# Reading a nanobody interface on a Segatella phosphatase, swap by swap

The starting design is a 113-residue nanobody, modelled against a PP2C family protein-serine/threonine phosphatase from Segatella.

Target sequence, possibly one domain of the protein: MIDIKYCSQKGLCDTNQDFILCKQLQDGSCIAILADGMGGLQYGEIAAATVAQSIYKILAEHNSVDIRELLAKAFEQADIAVADKCKELCCKMGAAVTVLYIKDDTAYYAWQGNVRLYYKKEKGIHQLTEDHQKEGDNCTFLTRCVNGRGFRNPISIQETKISDMDLLFLCTDG

Starting nanobody: DVQLQASGGGSVQAGGSLRLSCVASQNIELFELIGWYRQVPGSQRERVALIYGDLTASAGSVEGRFTISRDNAKNSIYLQMNNLKPEDSAVYYCRAPGTEDYWGQGTQVTVSS

The predicted pose of the binder on its target:
């Protein structure tokens, strides 16, 4: 069984607005979710938790064999949930999120934003995800996230074999 | 307007246990996200554990040792702290973020070596 680790840091903000979970399902599959919230005051933390909860419920309660389709559905439901929270709290909020679903020797990973998934093999560390962000003058900003306003592009979803990897880990940019 | 009252702190030797409580003045079912935070003098508050519905998450430094839970019938949120270490000494605050950001008054935990 491959080890899954988490790394969460404050960036330039004065609070950490992420939500992290790792759960093993009854069939032996593993789910790991790292959501990094965006929003003023308390709203980033609410958004991160909302996204993680919505995704987990879809993944944990499924009876489908198509994991890629399931991940796409989970992100759509998370976007709807954030939209509902935005209406309820009369504010804007969102989250960058990366989801890891491990079944047998295959890792399925889906993401929107700049939460990174890495693997370690021997002495090398390699990023599996590609950041959805742009560089500006002394700053970076997201080009994709879960914010209740729909997805301009299809959700990034990939899969890879993990039998020759030592470690998988999720990390926020910080 | 919601008020949160944190309690259950105290002094304990390393390896001991404590259970913190946070009682809300309104029905805690109104808050989907609730958490425990801690602060050492001169530092910023750091997140310790969160609960959203029945889904929980903990900081890596306390993973496996601290457990957050809620009891809707008692209108309370708890933090069970096991295998305490001196670096866990801090003032612990409960928090209920929603339309407003509500914080408890804090309860002191002191762990001696």
């Amino acid at each position: 069984m491959i080890d899954i680790k988490y790394c969460s840091q404050k960036g330039l903000c004065d609070t950490n607005q992420d939500f992290i979970l790792c759960k093993q399902l009854q069939d032996g599959s593993c789910i790991a979710i790292l959501a990094d919230g965006m929003g003023g005051l308390q709203y980033g933390e609410i958004a991160a938790a909302t996204v993680a909860q919505s995704i987990y419920k879809i993944l944990a309660e499924h009876n489908s064999v198509d994991i890629r389709e399931l991940l796409a559905k989970a992100f759509e439901q998370a976007d709807i949930a954030v939209a509902d929270k935005c209406k309820e709290l009369c504010c804007k909020m969102g989250a960058a999120v990366t989801v890891l679903y491990i079944k047998d020797d295959t890792a399925y990973y889906a993401w929107q934003g700049n939460v990174r998934l890495y693997y370690k093999k021997e002495k090398g560390i390699h990023q599996l995800t590609e950041d959805h962000q742009k560089e500006g003058d002394n700053c970076t900003f997201l080009t994709r996230c879960v914010n209740g306003r729909g997805f301009r592009n299809p959700i990034s979803i990939q899969e890879t074999k993990i039998s020759d990897m030592d470690l998988l880990f999720l990390c926020t940019d910080g | 307007d919601v008020q949160l009252q944190a309690s259950g702190g105290g002094s304990v030797q390393a390896g001991g246990s404590l259970r913190l409580s946070c009682v809300a003045s309104q029905n805690i079912e109104l808050f989907e996200l609730i958490g425990w935070y801690r602060q050492v003098p001169g530092s910023q508050r750091e997140r310790v554990a969160l609960i959203y519905g029945d889904l929980t998450a903990s900081a890596g430094s306390v993973e496996g040792r601290f457990t957050i839970s809620r009891d809707n019938a008692k209108n309370s949120i708890y933090l069970q702290m096991n295998n305490l270490k001196p670096e866990d000494s801090a003032v612990y605050y409960c928090r209920a973020p929603g339309t407003e950001d509500y914080w408890g008054q804090g309860t002191q935990v002191t762990v001696s070596s």

Numbering runs sequentially along each chain and follows no antibody scheme. The nanobody's CDR2 loop lies over a strand carrying target F19 and the helix that includes target A49 to Y56. CDR1 touches the same helix and reaches target K85, while CDR3 gathers around target Q42 and E45. Framework residues add polar contacts, including a salt bridge from binder R47 to target D18.

Every structure here is computed, and each swap's effect is inferred from how a model rates the interface, with nothing measured. Each design is built from the current lead and compared with it.

## Y52Q, A57Y, R95H and D101A

What happens when CDR2 and CDR3 change together? Binder Y52 rests against target F19, A49, T50 and Q53, hydrogen bonding to T50, and binder A57 also touches F19. In CDR3, R95 forms a salt bridge with target E45, and D101 meets target Q42.

Prediction: Affinity is much lower, and the model cannot place the nanobody reliably. With four simultaneous swaps, none can be singled out.

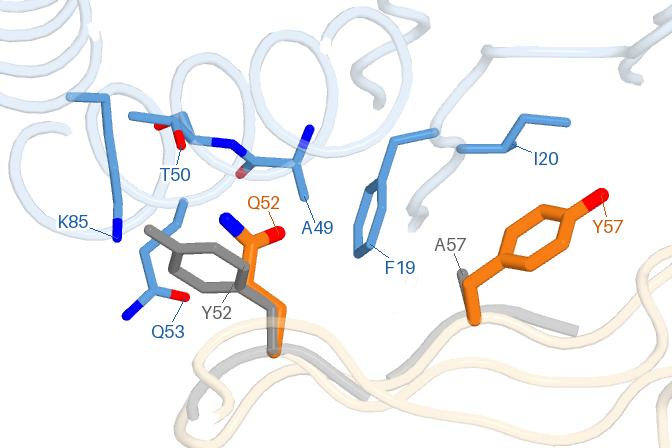
Y52Q and A57Y overlaid on the earlier pose near target F19, T50 and Q53, with old side chains gray, new ones orange and target residues blue. The close-ups each come from a single predicted structure, whose polar contacts are dashed; the description keeps to bonds found in a majority of the models.

## R95G

What does removing a CDR3 side chain do? Binder R95 pairs its positive charge with target E45.

Prediction: The swap is expected to hurt badly, leaving no dependable binding position. Losing the salt bridge is the likely cause, though glycine may also loosen the loop.

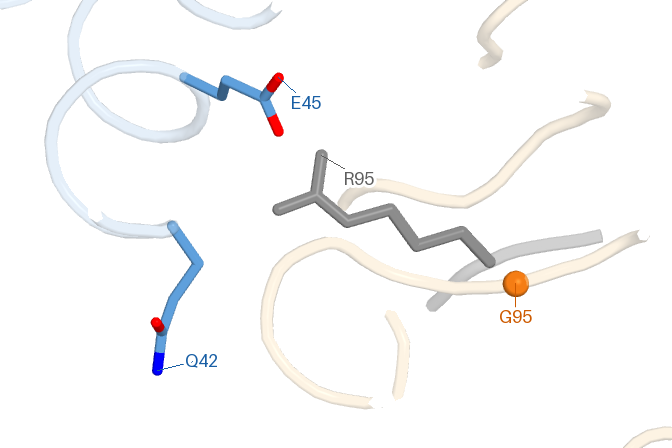
R95G beside target Q42 and E45.

## L30R

How does the complex respond to a new charge in CDR1? Binder L30 has no consistent contact with the target.

Prediction: Affinity is essentially unchanged, and the starting design remains the lead. Arginine finds no regular partner either, which probably explains the tolerance.

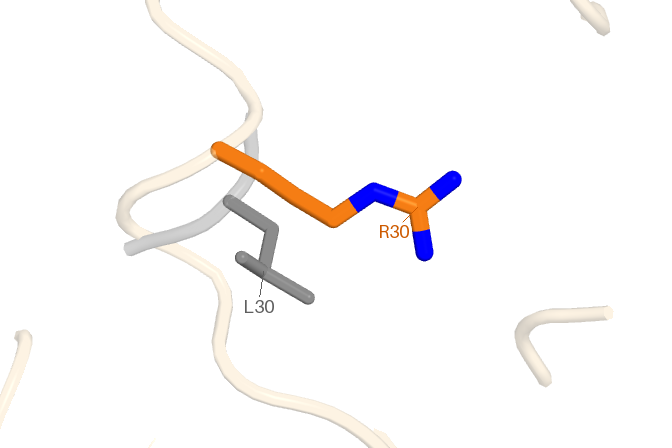
L30R, with no target residue close enough to draw.

## D101N

Can an amide stand in for an acid? Binder D101 lies against target Q42 at the end of CDR3.

Prediction: The complex is strongly destabilized, and its arrangement becomes uncertain. Asparagine is nearly the same size, so the negative charge may matter, although the contact with neutral Q42 does not explain why.

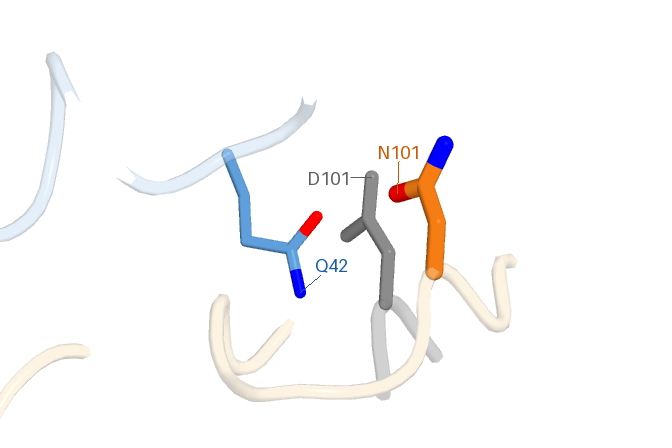
D101N next to target Q42.

## L55Y

How does an aromatic ring fare in CDR2? Binder L55 nestles among target F19, L21, Q53 and Y56, a largely hydrophobic patch.

Prediction: Affinity is lower, with no trustworthy placement of the nanobody. Tyrosine may be too long and rigid for the space leucine fills.

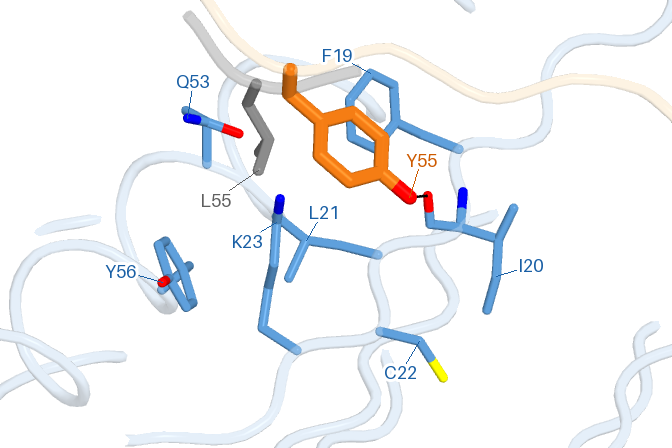
L55Y among target F19, L21, Q53 and Y56.

## D101S

What about a small hydroxyl side chain where binder D101 meets target Q42?

Prediction: Affinity falls sharply, and the model settles on no clear complex. Serine and asparagine can both hydrogen bond, so polarity alone seems unable to replace the carboxylate.

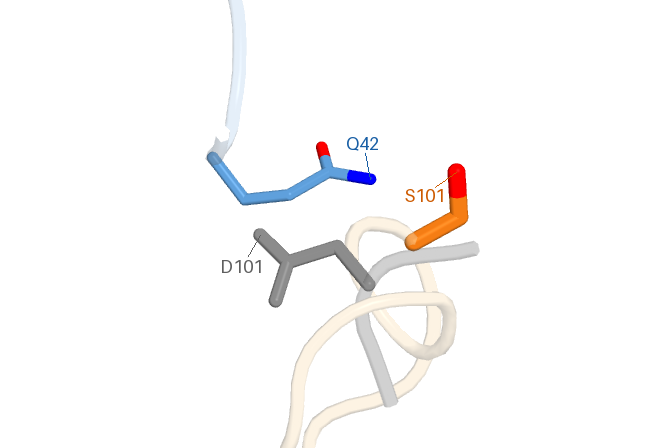
D101S overlaid on the earlier pose beside target Q42.

## T99R

What does a long, basic side chain do in CDR3? Binder T99 hydrogen bonds to target Q42 through its backbone.

Prediction: This swap is expected to help, and the design becomes the current lead. The backbone of R99 bonds to target Q42 and Y43, while its side chain bonds to the backbone of target E88. Arginine's reach and hydrogen bond donors probably secure this additional anchor.

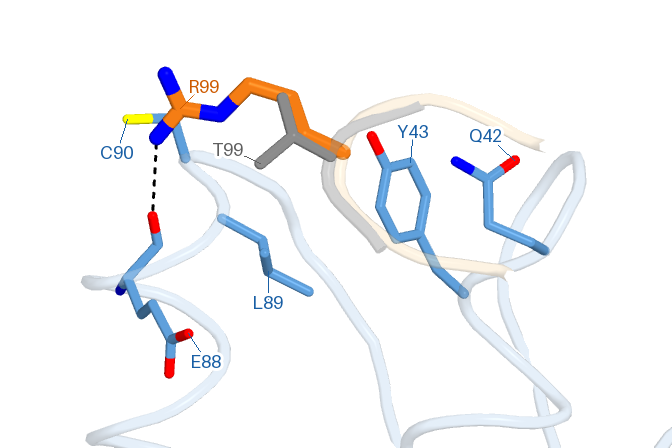
T99R near target Q42, Y43 and E88.

## L33A, L50F, L55R and G98P

How do changes in all three loops combine? Binder L33 touches target E45, I46 and A49, L50 leans on target F19, and L55 fills the patch beside it. Binder G98 makes a backbone hydrogen bond to target Q42.

Prediction: Affinity is far lower, and no convincing binding geometry emerges. Lost packing, added bulk, charge in a greasy patch or a constrained backbone could each contribute.

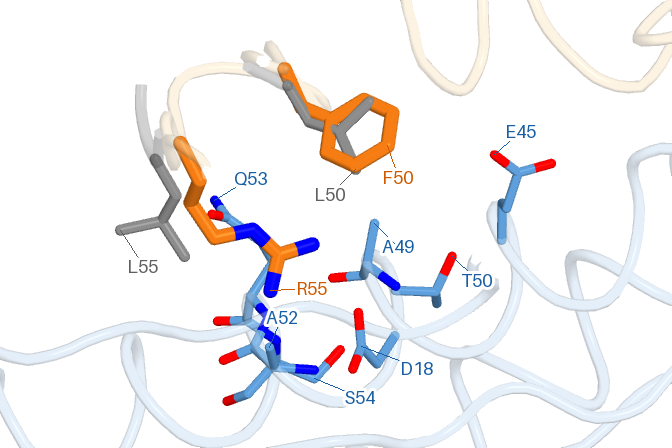
L55R and L50F overlaid on the earlier pose near target D18, E45, A49 and Q53.

## R99L

Can a hydrophobic side chain do arginine's job? Binder R99 bonds to target Q42 and Y43 through its backbone, and to the backbone of target E88 through its side chain.

Prediction: Leucine destabilizes the complex, so R99 stays. L99 keeps both backbone bonds and touches target L89, but loses the bond to E88. That polar link appears to be worth more than the new packing.

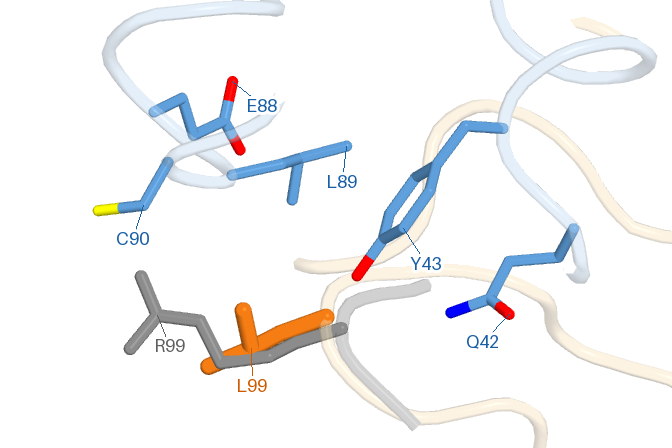
R99L near target Q42, Y43, E88 and L89.

## L55W

How does the largest side chain fit where binder L55 meets target F19, L21, Q53 and Y56?

Prediction: Tryptophan is expected to hurt severely, and the nanobody's position is left unresolved. Together with tyrosine, it suggests that this patch has little room for bulky rings.

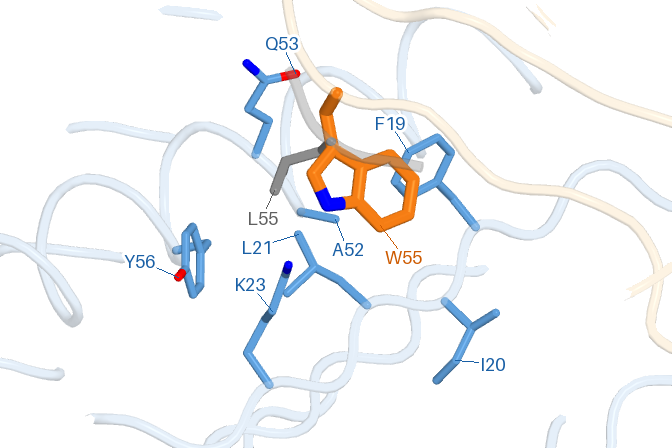
L55W among target F19, L21, Q53 and Y56.

## L55I

Does branching matter when size stays constant? Binder L55 still sits against target F19, L21, Q53 and Y56.

Prediction: Affinity is higher, and I55 joins R99 in the current lead. Isoleucine retains those neighbors and also reaches target A52. Branching closer to the backbone apparently gives a snugger fit without extra bulk.

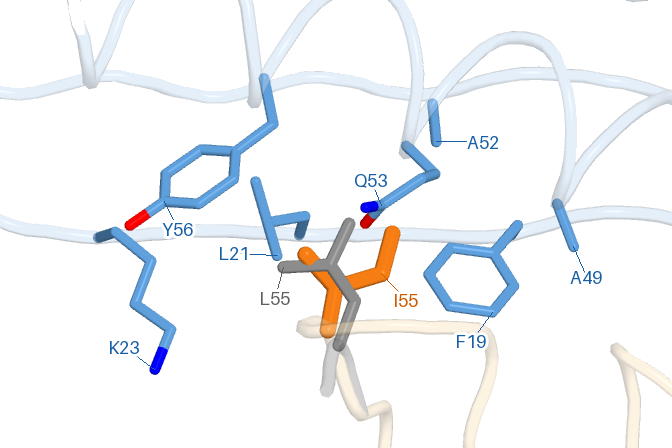
L55I among target F19, L21, A52, Q53 and Y56.

## E32D

What does shortening a CDR1 acid do? Binder E32 forms a salt bridge with target K85 and lies near the like-charged target E88.

Prediction: The shorter acid stabilizes the complex and is carried forward. D32 keeps the bridge and adds close packing with K85, while binder D54 gains a backbone hydrogen bond to target Q53. E88 remains nearby, so improved fit is a likelier reason than relief from repulsion.

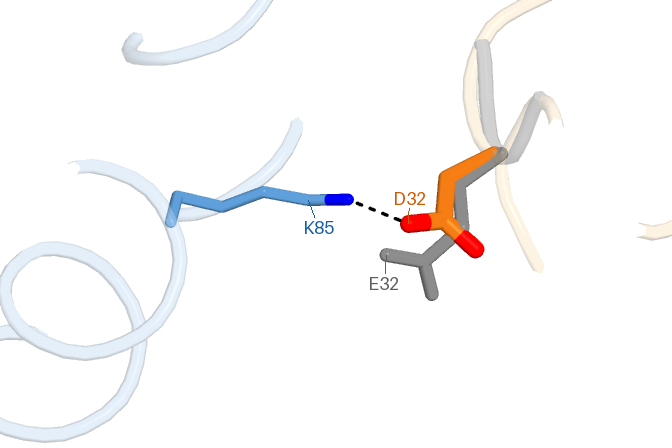
E32D beside target K85.

## D32E, Y52N, G53R and D101S

What follows from this mix of longer and shorter side chains? Binder D32 pairs with target K85, and Y52 covers target A49, T50 and Q53. Binder G53 just grazes target Q53, and D101 meets target Q42.

Prediction: Affinity drops steeply, with no reliable model of the complex. D101S was heavily penalized alone and could be sufficient, but the other swaps may add to the loss.

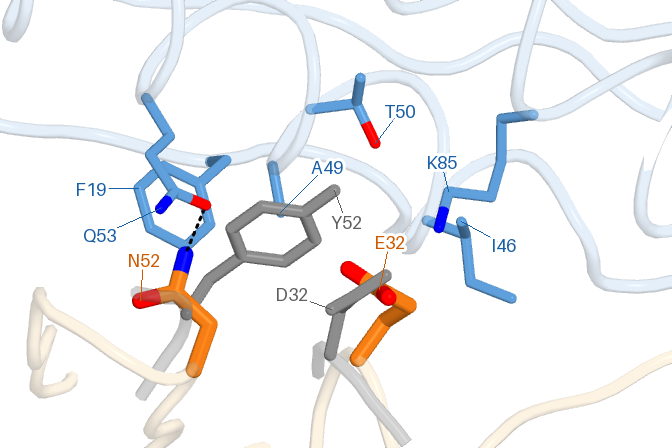
Y52N and D32E near target A49, T50, Q53 and K85.

## A57S

What does adding a hydroxyl do where binder A57 touches target F19?

Prediction: Affinity stays about level, and the lead keeps alanine. S57 retains F19, touches target I20 and bonds to its backbone, while binder R99 picks up target L89. However, D32's packing with target K85 and D54's bond to target Q53 disappear, so gains and losses may cancel.

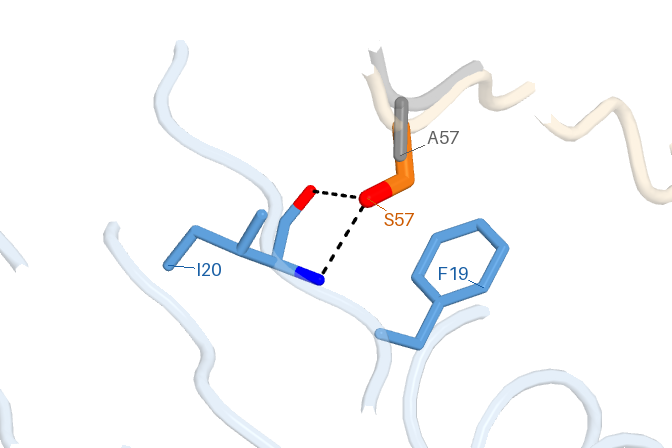
A57S beside target F19 and I20.

## I55L

How does leucine compare now that D32 is present? Binder I55 contacts target F19, L21, A52, Q53 and Y56.

Prediction: Going back is expected to hurt, and I55 stays. Leucine loses target A52, and binder D54 loses its bond to target Q53, again suggesting that isoleucine fits this background better.

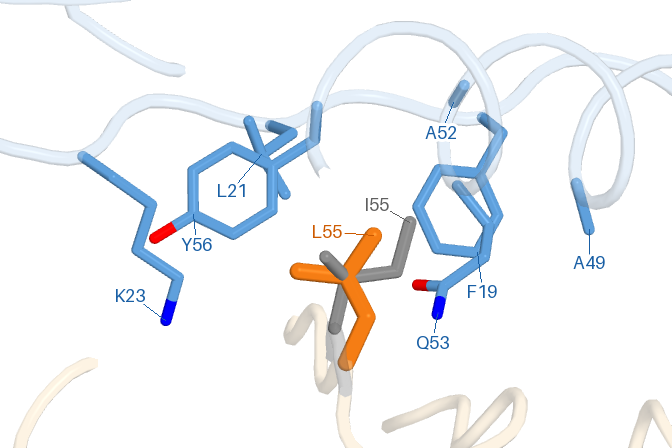
I55L among target F19, L21, A52, Q53 and Y56.

## Y52D

Can a short acid replace an aromatic ring? Binder Y52 lies along target A49, T50 and Q53 and hydrogen bonds to T50.

Prediction: The complex is greatly destabilized, and where the nanobody sits becomes unclear. Aspartate probably covers too little of the helix while placing a charge against an uncharged surface.

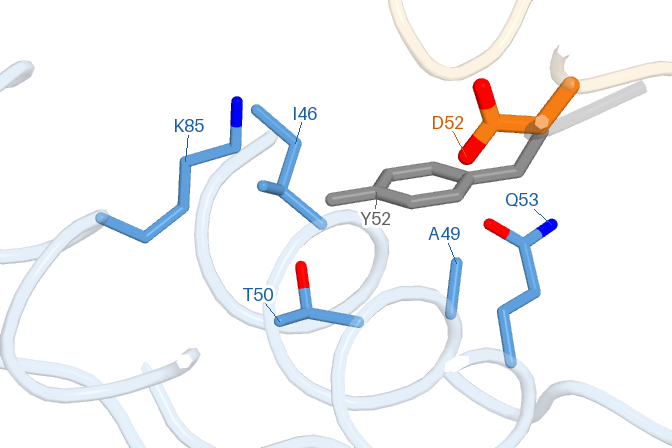
Y52D near target A49, T50 and Q53.

## I34L, G53D, I55L and A57S

How do two familiar swaps behave alongside two new ones? Binder I34 has no lasting target contact, and G53 only brushes target Q53. Binder I55 fills the patch by target L21 and A52, and A57 touches target F19.

Prediction: Affinity is higher, and all four swaps enter the lead. S57 bonds to the backbone of target I20, and binder Y52 regains target F19. L34 stays clear of the target, and D53 still makes only glancing contact. Meanwhile, L55 loses target A52, D32 loses its packing with target K85, and binder Y37 and D54 lose their bonds to target E45 and Q53, respectively.

These contacts do not explain the gain. Alone, I55L was unfavorable and A57S neutral, so the cause may lie in I34L, G53D or the combination.

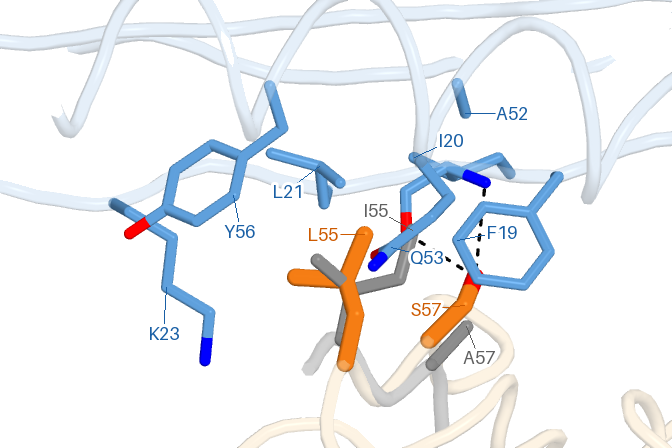
I55L and A57S near target F19, I20, L21 and A52.

## What this target wants from a binder

That last design is the best overall, with a confidently modelled interface and much higher predicted affinity than the start. It carries E32D, I34L, G53D, A57S and T99R, with position 55 back to leucine.

Final nanobody: DVQLQASGGGSVQAGGSLRLSCVASQNIELFDLLGWYRQVPGSQRERVALIYDDLTSSAGSVEGRFTISRDNAKNSIYLQMNNLKPEDSAVYYCRAPGREDYWGQGTQVTVSS

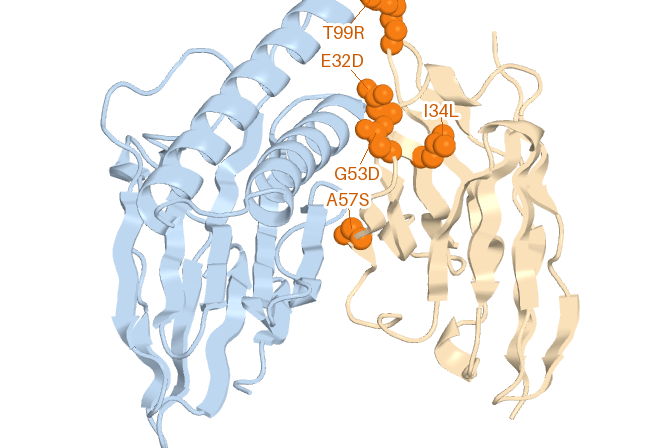
The whole final complex, with the target pale blue, the binder pale orange and side chains that differ from the start as orange spheres.

In CDR2, the predictions favor tyrosine at binder position 52 against the target helix, and a branched aliphatic side chain at 55 beside target F19, L21 and Y56. Isoleucine wins the direct comparisons there, although the best design has leucine. Alanine or serine suits position 57. Binder L33 and L50 complete the hydrophobic contacts, but neither was tested alone.

Around that core, the predictions favor specific polar partners: binder R95 for target E45, a short acid at 32 for target K85, and arginine at 99 for the backbone of target E88. They also favor keeping D101 beside target Q42, which the CDR3 backbone holds through positions 98 and 99.

The changes predicted to hurt, and so best avoided, are large rings at 55, an acid at 52, removing the R95 side chain, leucine in place of R99, and neutral replacements for D101.